# Side-chain swaps in a nanobody designed against the ribonuclease P protein

The target was the protein component of ribonuclease P from Bacteroidota: MGHTFTKAERLTSKKTIDALFELGTSFAIKPLRIIWLESKLTSSYPVQVVIVVPKKNISRAVDRNLIKRRLREAYRKNKDLLYEYLLKTKKQYAIAILFTGTEPLAYKEVEAKIILSLQRLIKENEKAGR

The starting binder was a 123-residue nanobody (VHH): DVQLVESGGGLVQPGGSLRLSCAASGFTSSNIVESWFRQAPGKEREFIGAINVKRGRTYYADSEKGRFTISRDNSKNTLYLQMNSLRPEDTAVYYCAAKKVARYGFEELVTYWGQGTLVTVSS

The site centred on a target helix carrying D18, A19, F21, E22 and L23, the following strand from T25 to A28, and nearby R33, I35 and R120. The binder's CDR1 and CDR2 loops met the helix, while CDR3 stretched from the helix across the strands. Numbering is sequential along each chain and follows no antibody scheme. All structures and binding outcomes here were predicted computationally, not measured.

## R57->E

The CDR2 swap R57->E gave weaker predicted binding than the starting design, which remained the running best. The arginine had only grazed target D18, and the mutant could not be placed reliably. A glutamate here may have been repelled by the target's acidic D18 and E22.

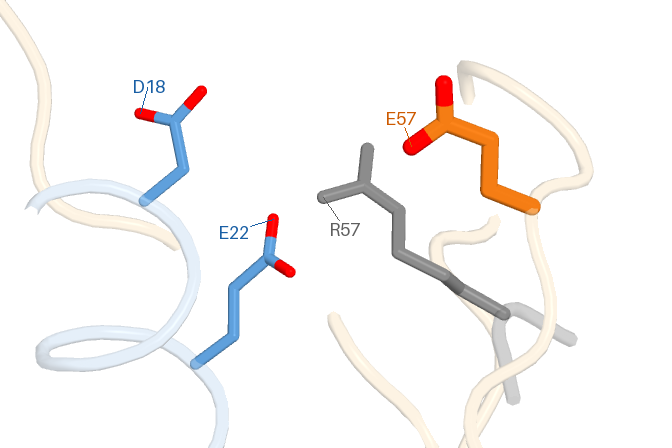
R57->E is shown with the old side chain in gray, the new one in orange, and target D18 and E22 in blue. These views use one predicted model apiece and draw its polar contacts as dashes; the text follows the consensus of the predictions, so the two can differ.

## G105->I and E108->D

Together, the CDR3 swaps G105->I and E108->D raised predicted affinity, and this mutant became the running best. I105 kept the hydrogen bond from its backbone to target R33. D108 retained the glutamate's contact with target F27 and salt bridge to R120, and added a hydrogen bond to the backbone of A28. Elsewhere, binder R103 gained a salt bridge to target E22, while binder Y59 lost its hydrogen bond to that residue. The shorter acid plausibly fitted the strand better, although neither swap was made alone.

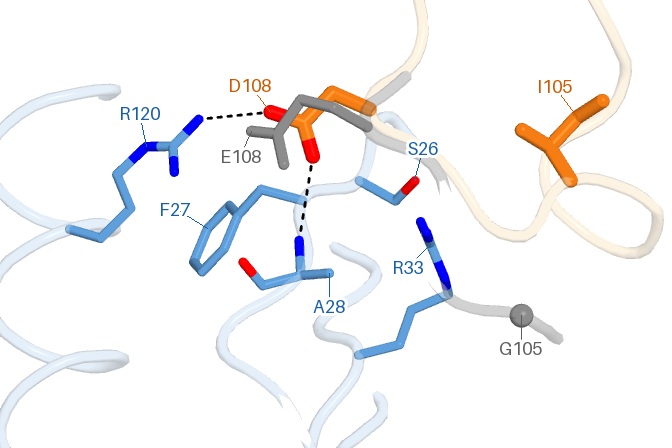
G105->I and E108->D are shown with target S26, F27, A28, R33 and R120.

## R103->L

In CDR3, R103->L was predicted to be damaging. The arginine had rested against target F21, shared a backbone hydrogen bond with it and paired with E22. Leucine kept only the packing against F21, suggesting that hydrophobic contact could not replace the polar interactions.

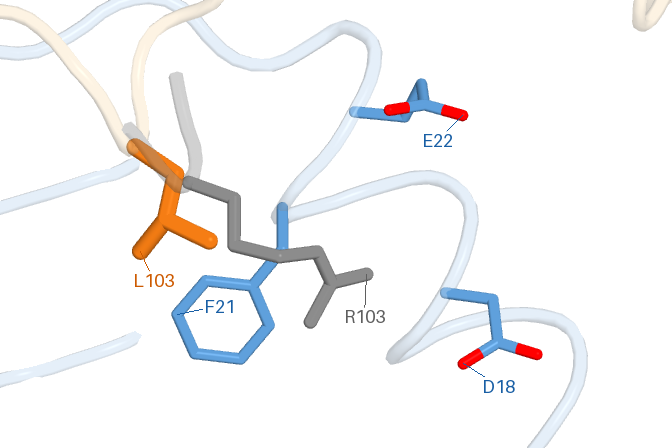
R103->L is shown beside target D18, F21 and E22.

## A102->I

Predicted binding was far weaker with A102->I in CDR3. The alanine had sat against target I35, and the mutant had no dependable binding geometry. A space suited to a methyl group was probably too tight for a branched side chain.

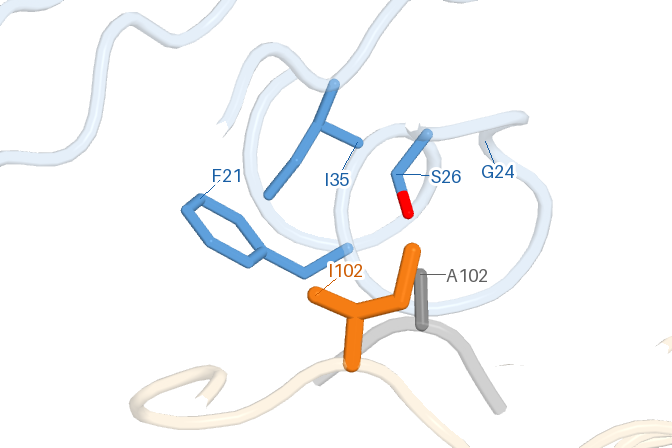
A102->I is shown with target F21, G24, S26 and I35.

## R103->Y

The R103->Y mutant had lower predicted affinity than the running best. Its placement was uncertain, so the fate of the contacts with target F21 was unknown. Like leucine, tyrosine lacked the charge to pair with target E22, which may account for both results.

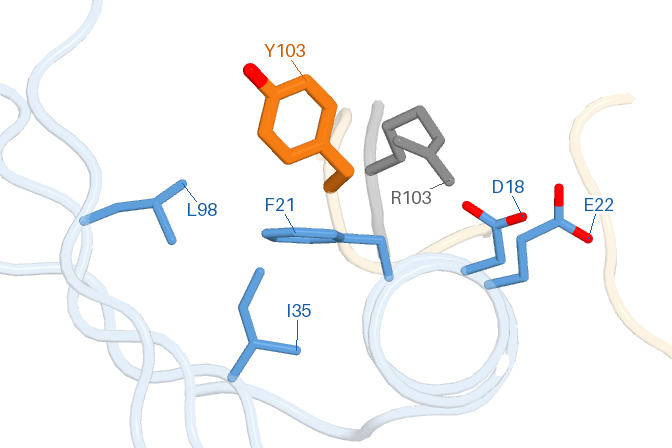
R103->Y is shown with target D18, F21, E22, I35 and L98.

## Y59->R and V101->H

Combining Y59->R in CDR2 with V101->H in CDR3 was predicted to be severely damaging. Y59 had covered target A19, E22 and L23, and V101 had leaned on E22. The mutant yielded no trustworthy complex. More polar side chains may have disrupted the packing against the helix, but either swap could have been responsible.

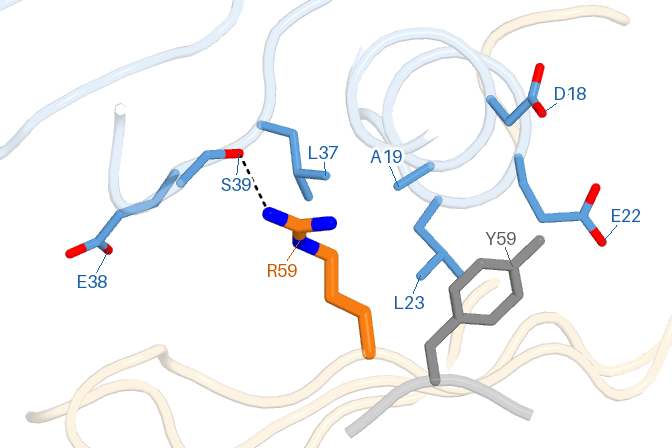
Y59->R is shown among target residues including D18, A19, E22 and L23.

## V33->L

The CDR1 swap V33->L was predicted to be tolerated, but brought no gain and was not kept. Leucine contacted target L23 as valine had, while binder Y59 lost its contact with target A19. Either aliphatic side chain appeared to suit this hydrophobic spot.

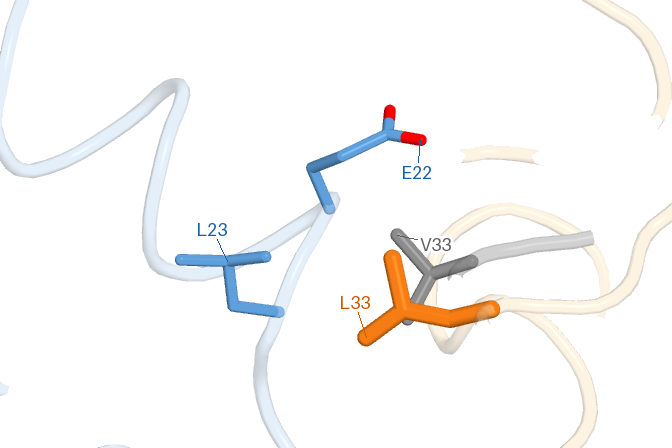
V33->L is shown beside target E22 and L23.

## N52->Y and R57->N

Predicted affinity was much lower with N52->Y and R57->N, both in CDR2. In the running best, N52 hydrogen-bonded to target E22 and R57 formed a salt bridge with D18. The mutant's contacts could not be established. Added bulk at 52, lost charge at 57, or both may have spoiled the match to this acidic face.

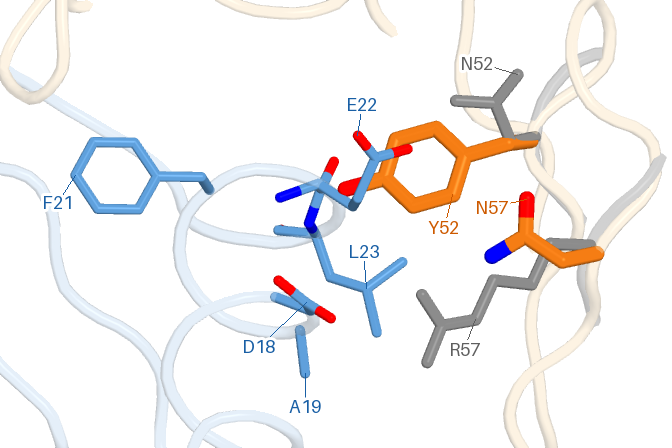
N52->Y and R57->N are laid onto the earlier design's pose, with target D18, A19, F21, E22 and L23.

## N52->R and R103->F

The mutant carrying N52->R and R103->F showed weaker predicted binding. It replaced two partners of target E22, and its position on the target was poorly defined. Phenylalanine, like the other replacements at 103, could not form the salt bridge, and a new arginine at 52 apparently did not compensate. The separate effect of N52->R remained unknown.

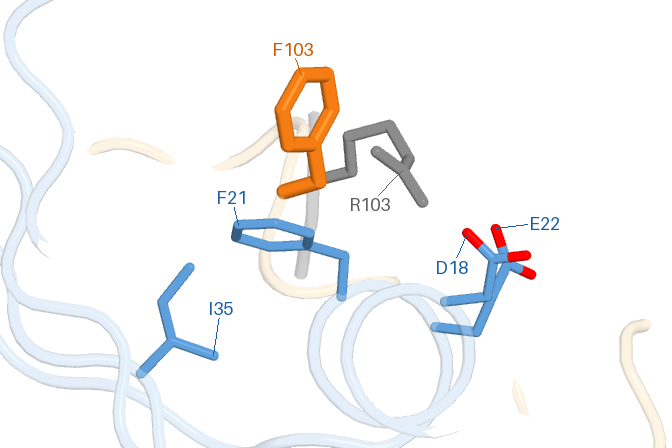
R103->F is shown with target D18, F21, E22 and I35.

## I105->D and F106->W

The adjacent CDR3 swaps I105->D and F106->W lowered predicted affinity. Both old residues had hydrogen-bonded to target R33 through their backbones, and no reliable arrangement emerged for the mutant. The new side chains may have altered the loop shape that presented those backbone groups.

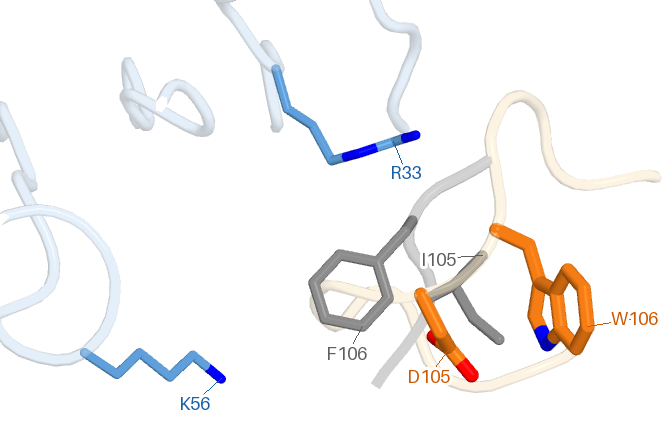
I105->D and F106->W are shown with target R33 and K56.

## I105->D

On its own, I105->D was also predicted to be damaging, so the tryptophan was not needed for a loss. The complex was again uncertain. An acid might seem a natural partner for target R33, but the existing bond came from the binder's backbone, and aspartate may have favored another loop conformation.

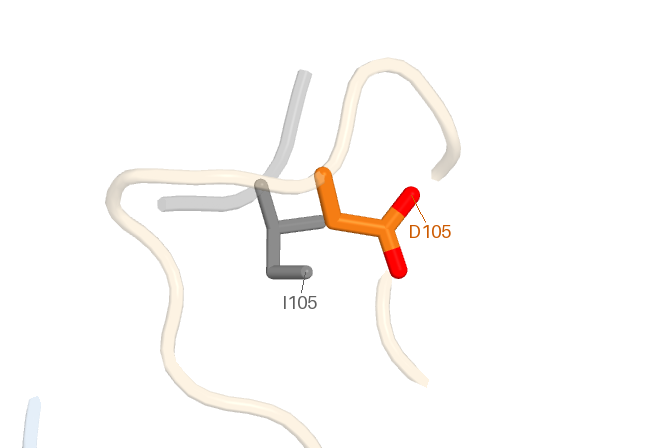
I105->D is shown with no target residue close enough to be drawn.

## F106->Y and D108->Q

With F106->Y and D108->Q in CDR3, predicted binding was much weaker. The F106 backbone had bonded to target R33, and D108 had engaged F27, A28 and R120. The mutant could not be positioned with confidence. Losing the negative charge opposite R120 was a likely cause, though the added hydroxyl at 106 could also have contributed.

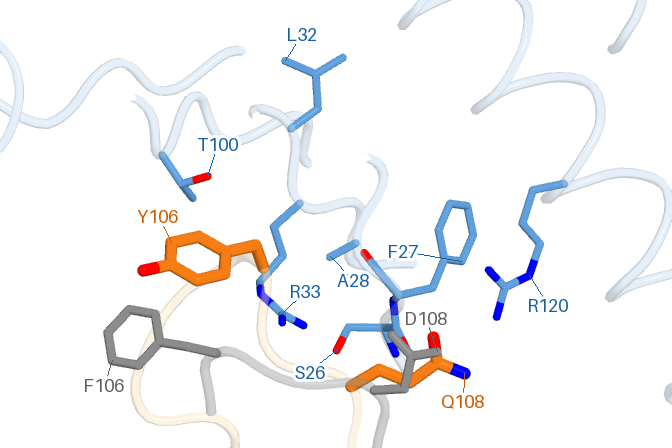
F106->Y and D108->Q are laid onto the earlier design's pose, with target residues including F27, A28, R33 and R120.

## R55->Y

The CDR2 swap R55->Y left predicted affinity about the same and was not carried forward. Arginine had formed a salt bridge with target E22, whereas tyrosine made no consistent contact. That bridge appeared dispensable, perhaps because binder N52 and R103 also engaged E22.

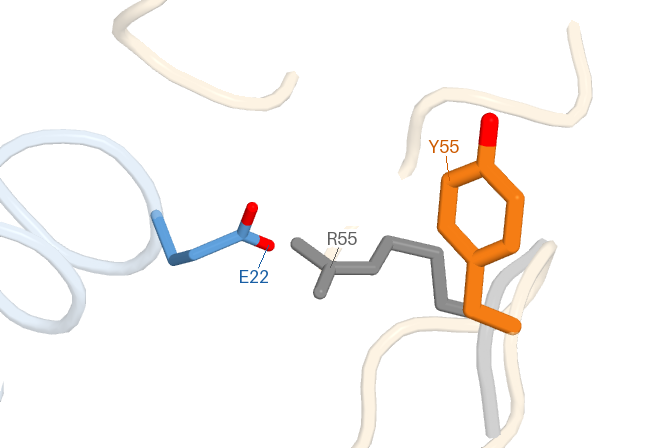
R55->Y is shown beside target E22.

## S29->D and L109->T

Pairing S29->D in CDR1 with L109->T in CDR3 was predicted to be highly advantageous, and both swaps joined I105 and D108 in the running best. Position 29 had no persistent target contact before or after. T109 kept the leucine's contact with target T25 and added hydrogen bonds to the S26 backbone, from both its own backbone and its side chain.

Binder K99 also gained packing against target L23 and a hydrogen bond to T25, while binder Y59 lost contact with target A19 and binder I105 lost its bond to target R33. Threonine favors extended backbones and offers a hydroxyl, so pairing with the target strand was the likeliest explanation. An indirect contribution from D29 could not be excluded.

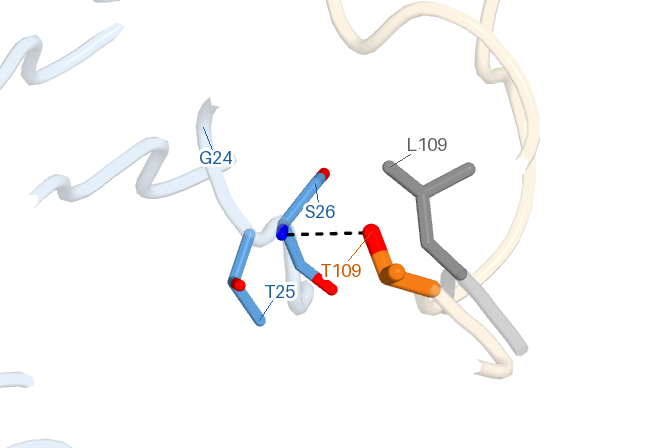
L109->T is shown with target G24, T25 and S26.

## R55->A and I105->L

Predicted binding was essentially unchanged by R55->A and I105->L, and neither was kept. A55 gave up the salt bridge to target E22, while L105 brushed S26 and R33 much as isoleucine had brushed R33. Binder Y59 regained contact with target A19 and its hydrogen bond to E22, and binder D62 met target K40. Binder K99 lost its bond to the target's G24 backbone. The result again suggested that R55 was optional.

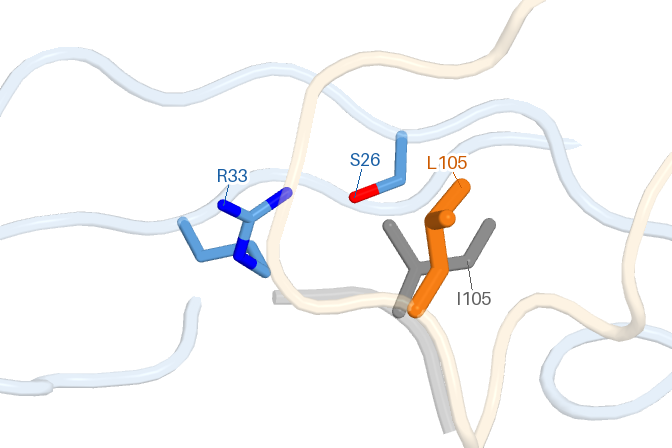
I105->L is shown beside target S26 and R33.

## I105->G

Restoring the original residue with I105->G made predicted binding stronger, and the mutant became the running best. Where isoleucine had made only glancing contact with target R33, glycine recovered the backbone hydrogen bond. The binder's A102 backbone gained bonds to target R33 and the E22 backbone, and its E107 backbone switched from target R33 to S26. Glycine's flexibility probably let the loop settle more closely. This also hinted that E108->D had driven the earlier joint gain, although the surrounding sequence had since changed.

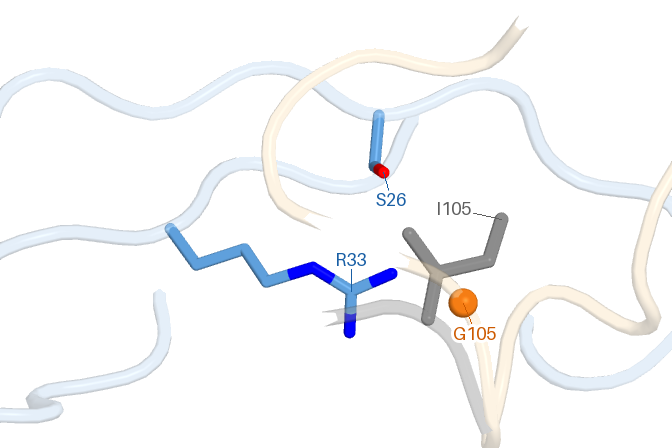
I105->G is shown beside target S26 and R33.

## D108->E and T109->G

The CDR3 mutant with D108->E and T109->G had far lower predicted affinity and was dropped. The old pair had held the target strand from T25 to A28, along with R120, and the new pair gave no well-defined complex. Glutamate had reached R120 in the starting design, so losing the threonine's hydroxyl and strand preference may have mattered more, but the swaps were not separated.

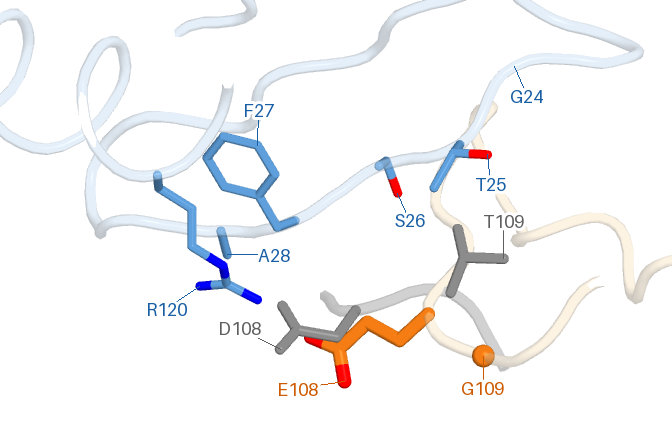
D108->E and T109->G are shown with target G24 through A28 and R120.

## The final design

The best design overall was the I105->G mutant, which differed from the start by S29->D, E108->D and L109->T. Its predicted binding was far stronger than the starting design's, and its interface was modelled with confidence.

Its sequence was: DVQLVESGGGLVQPGGSLRLSCAASGFTDSNIVESWFRQAPGKEREFIGAINVKRGRTYYADSEKGRFTISRDNSKNTLYLQMNSLRPEDTAVYYCAAKKVARYGFEDTVTYWGQGTLVTVSS

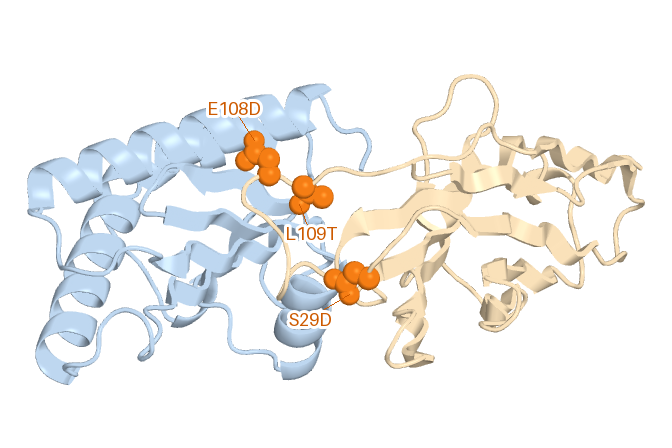
The whole final complex is shown with the target in pale blue, the binder in pale orange and the side chains that differ from the start as orange spheres.

## What this target wants from a binder

Along the target strand, the predictions favored short polar side chains: aspartate at binder position 108, facing target F27, A28 and R120, and threonine at 109, pairing with target S26. Both arrived alongside other swaps, so their individual value was inferred. Earlier in CDR3, the predictions favored alanine at 102 and glycine at 105, small residues whose backbones reached target R33. Arginine was preferred at 103, against target F21, although its salt bridge to E22 was absent from the final model.

On the helix, the target's acidic D18 and E22 were met by binder N52, R57 and Y59, and its hydrophobic L23 by binder V33, Y59 and K99. Position 33 also accepted leucine, and position 55 did not need its charge.

The predictions disfavored acids at binder positions 57 and 105, bulk at 102, and hydrophobic or aromatic replacements at 103. On the evidence of paired swaps, they also disfavored disturbing N52 and R57, making Y59 and V101 more polar, or giving up D108 and T109.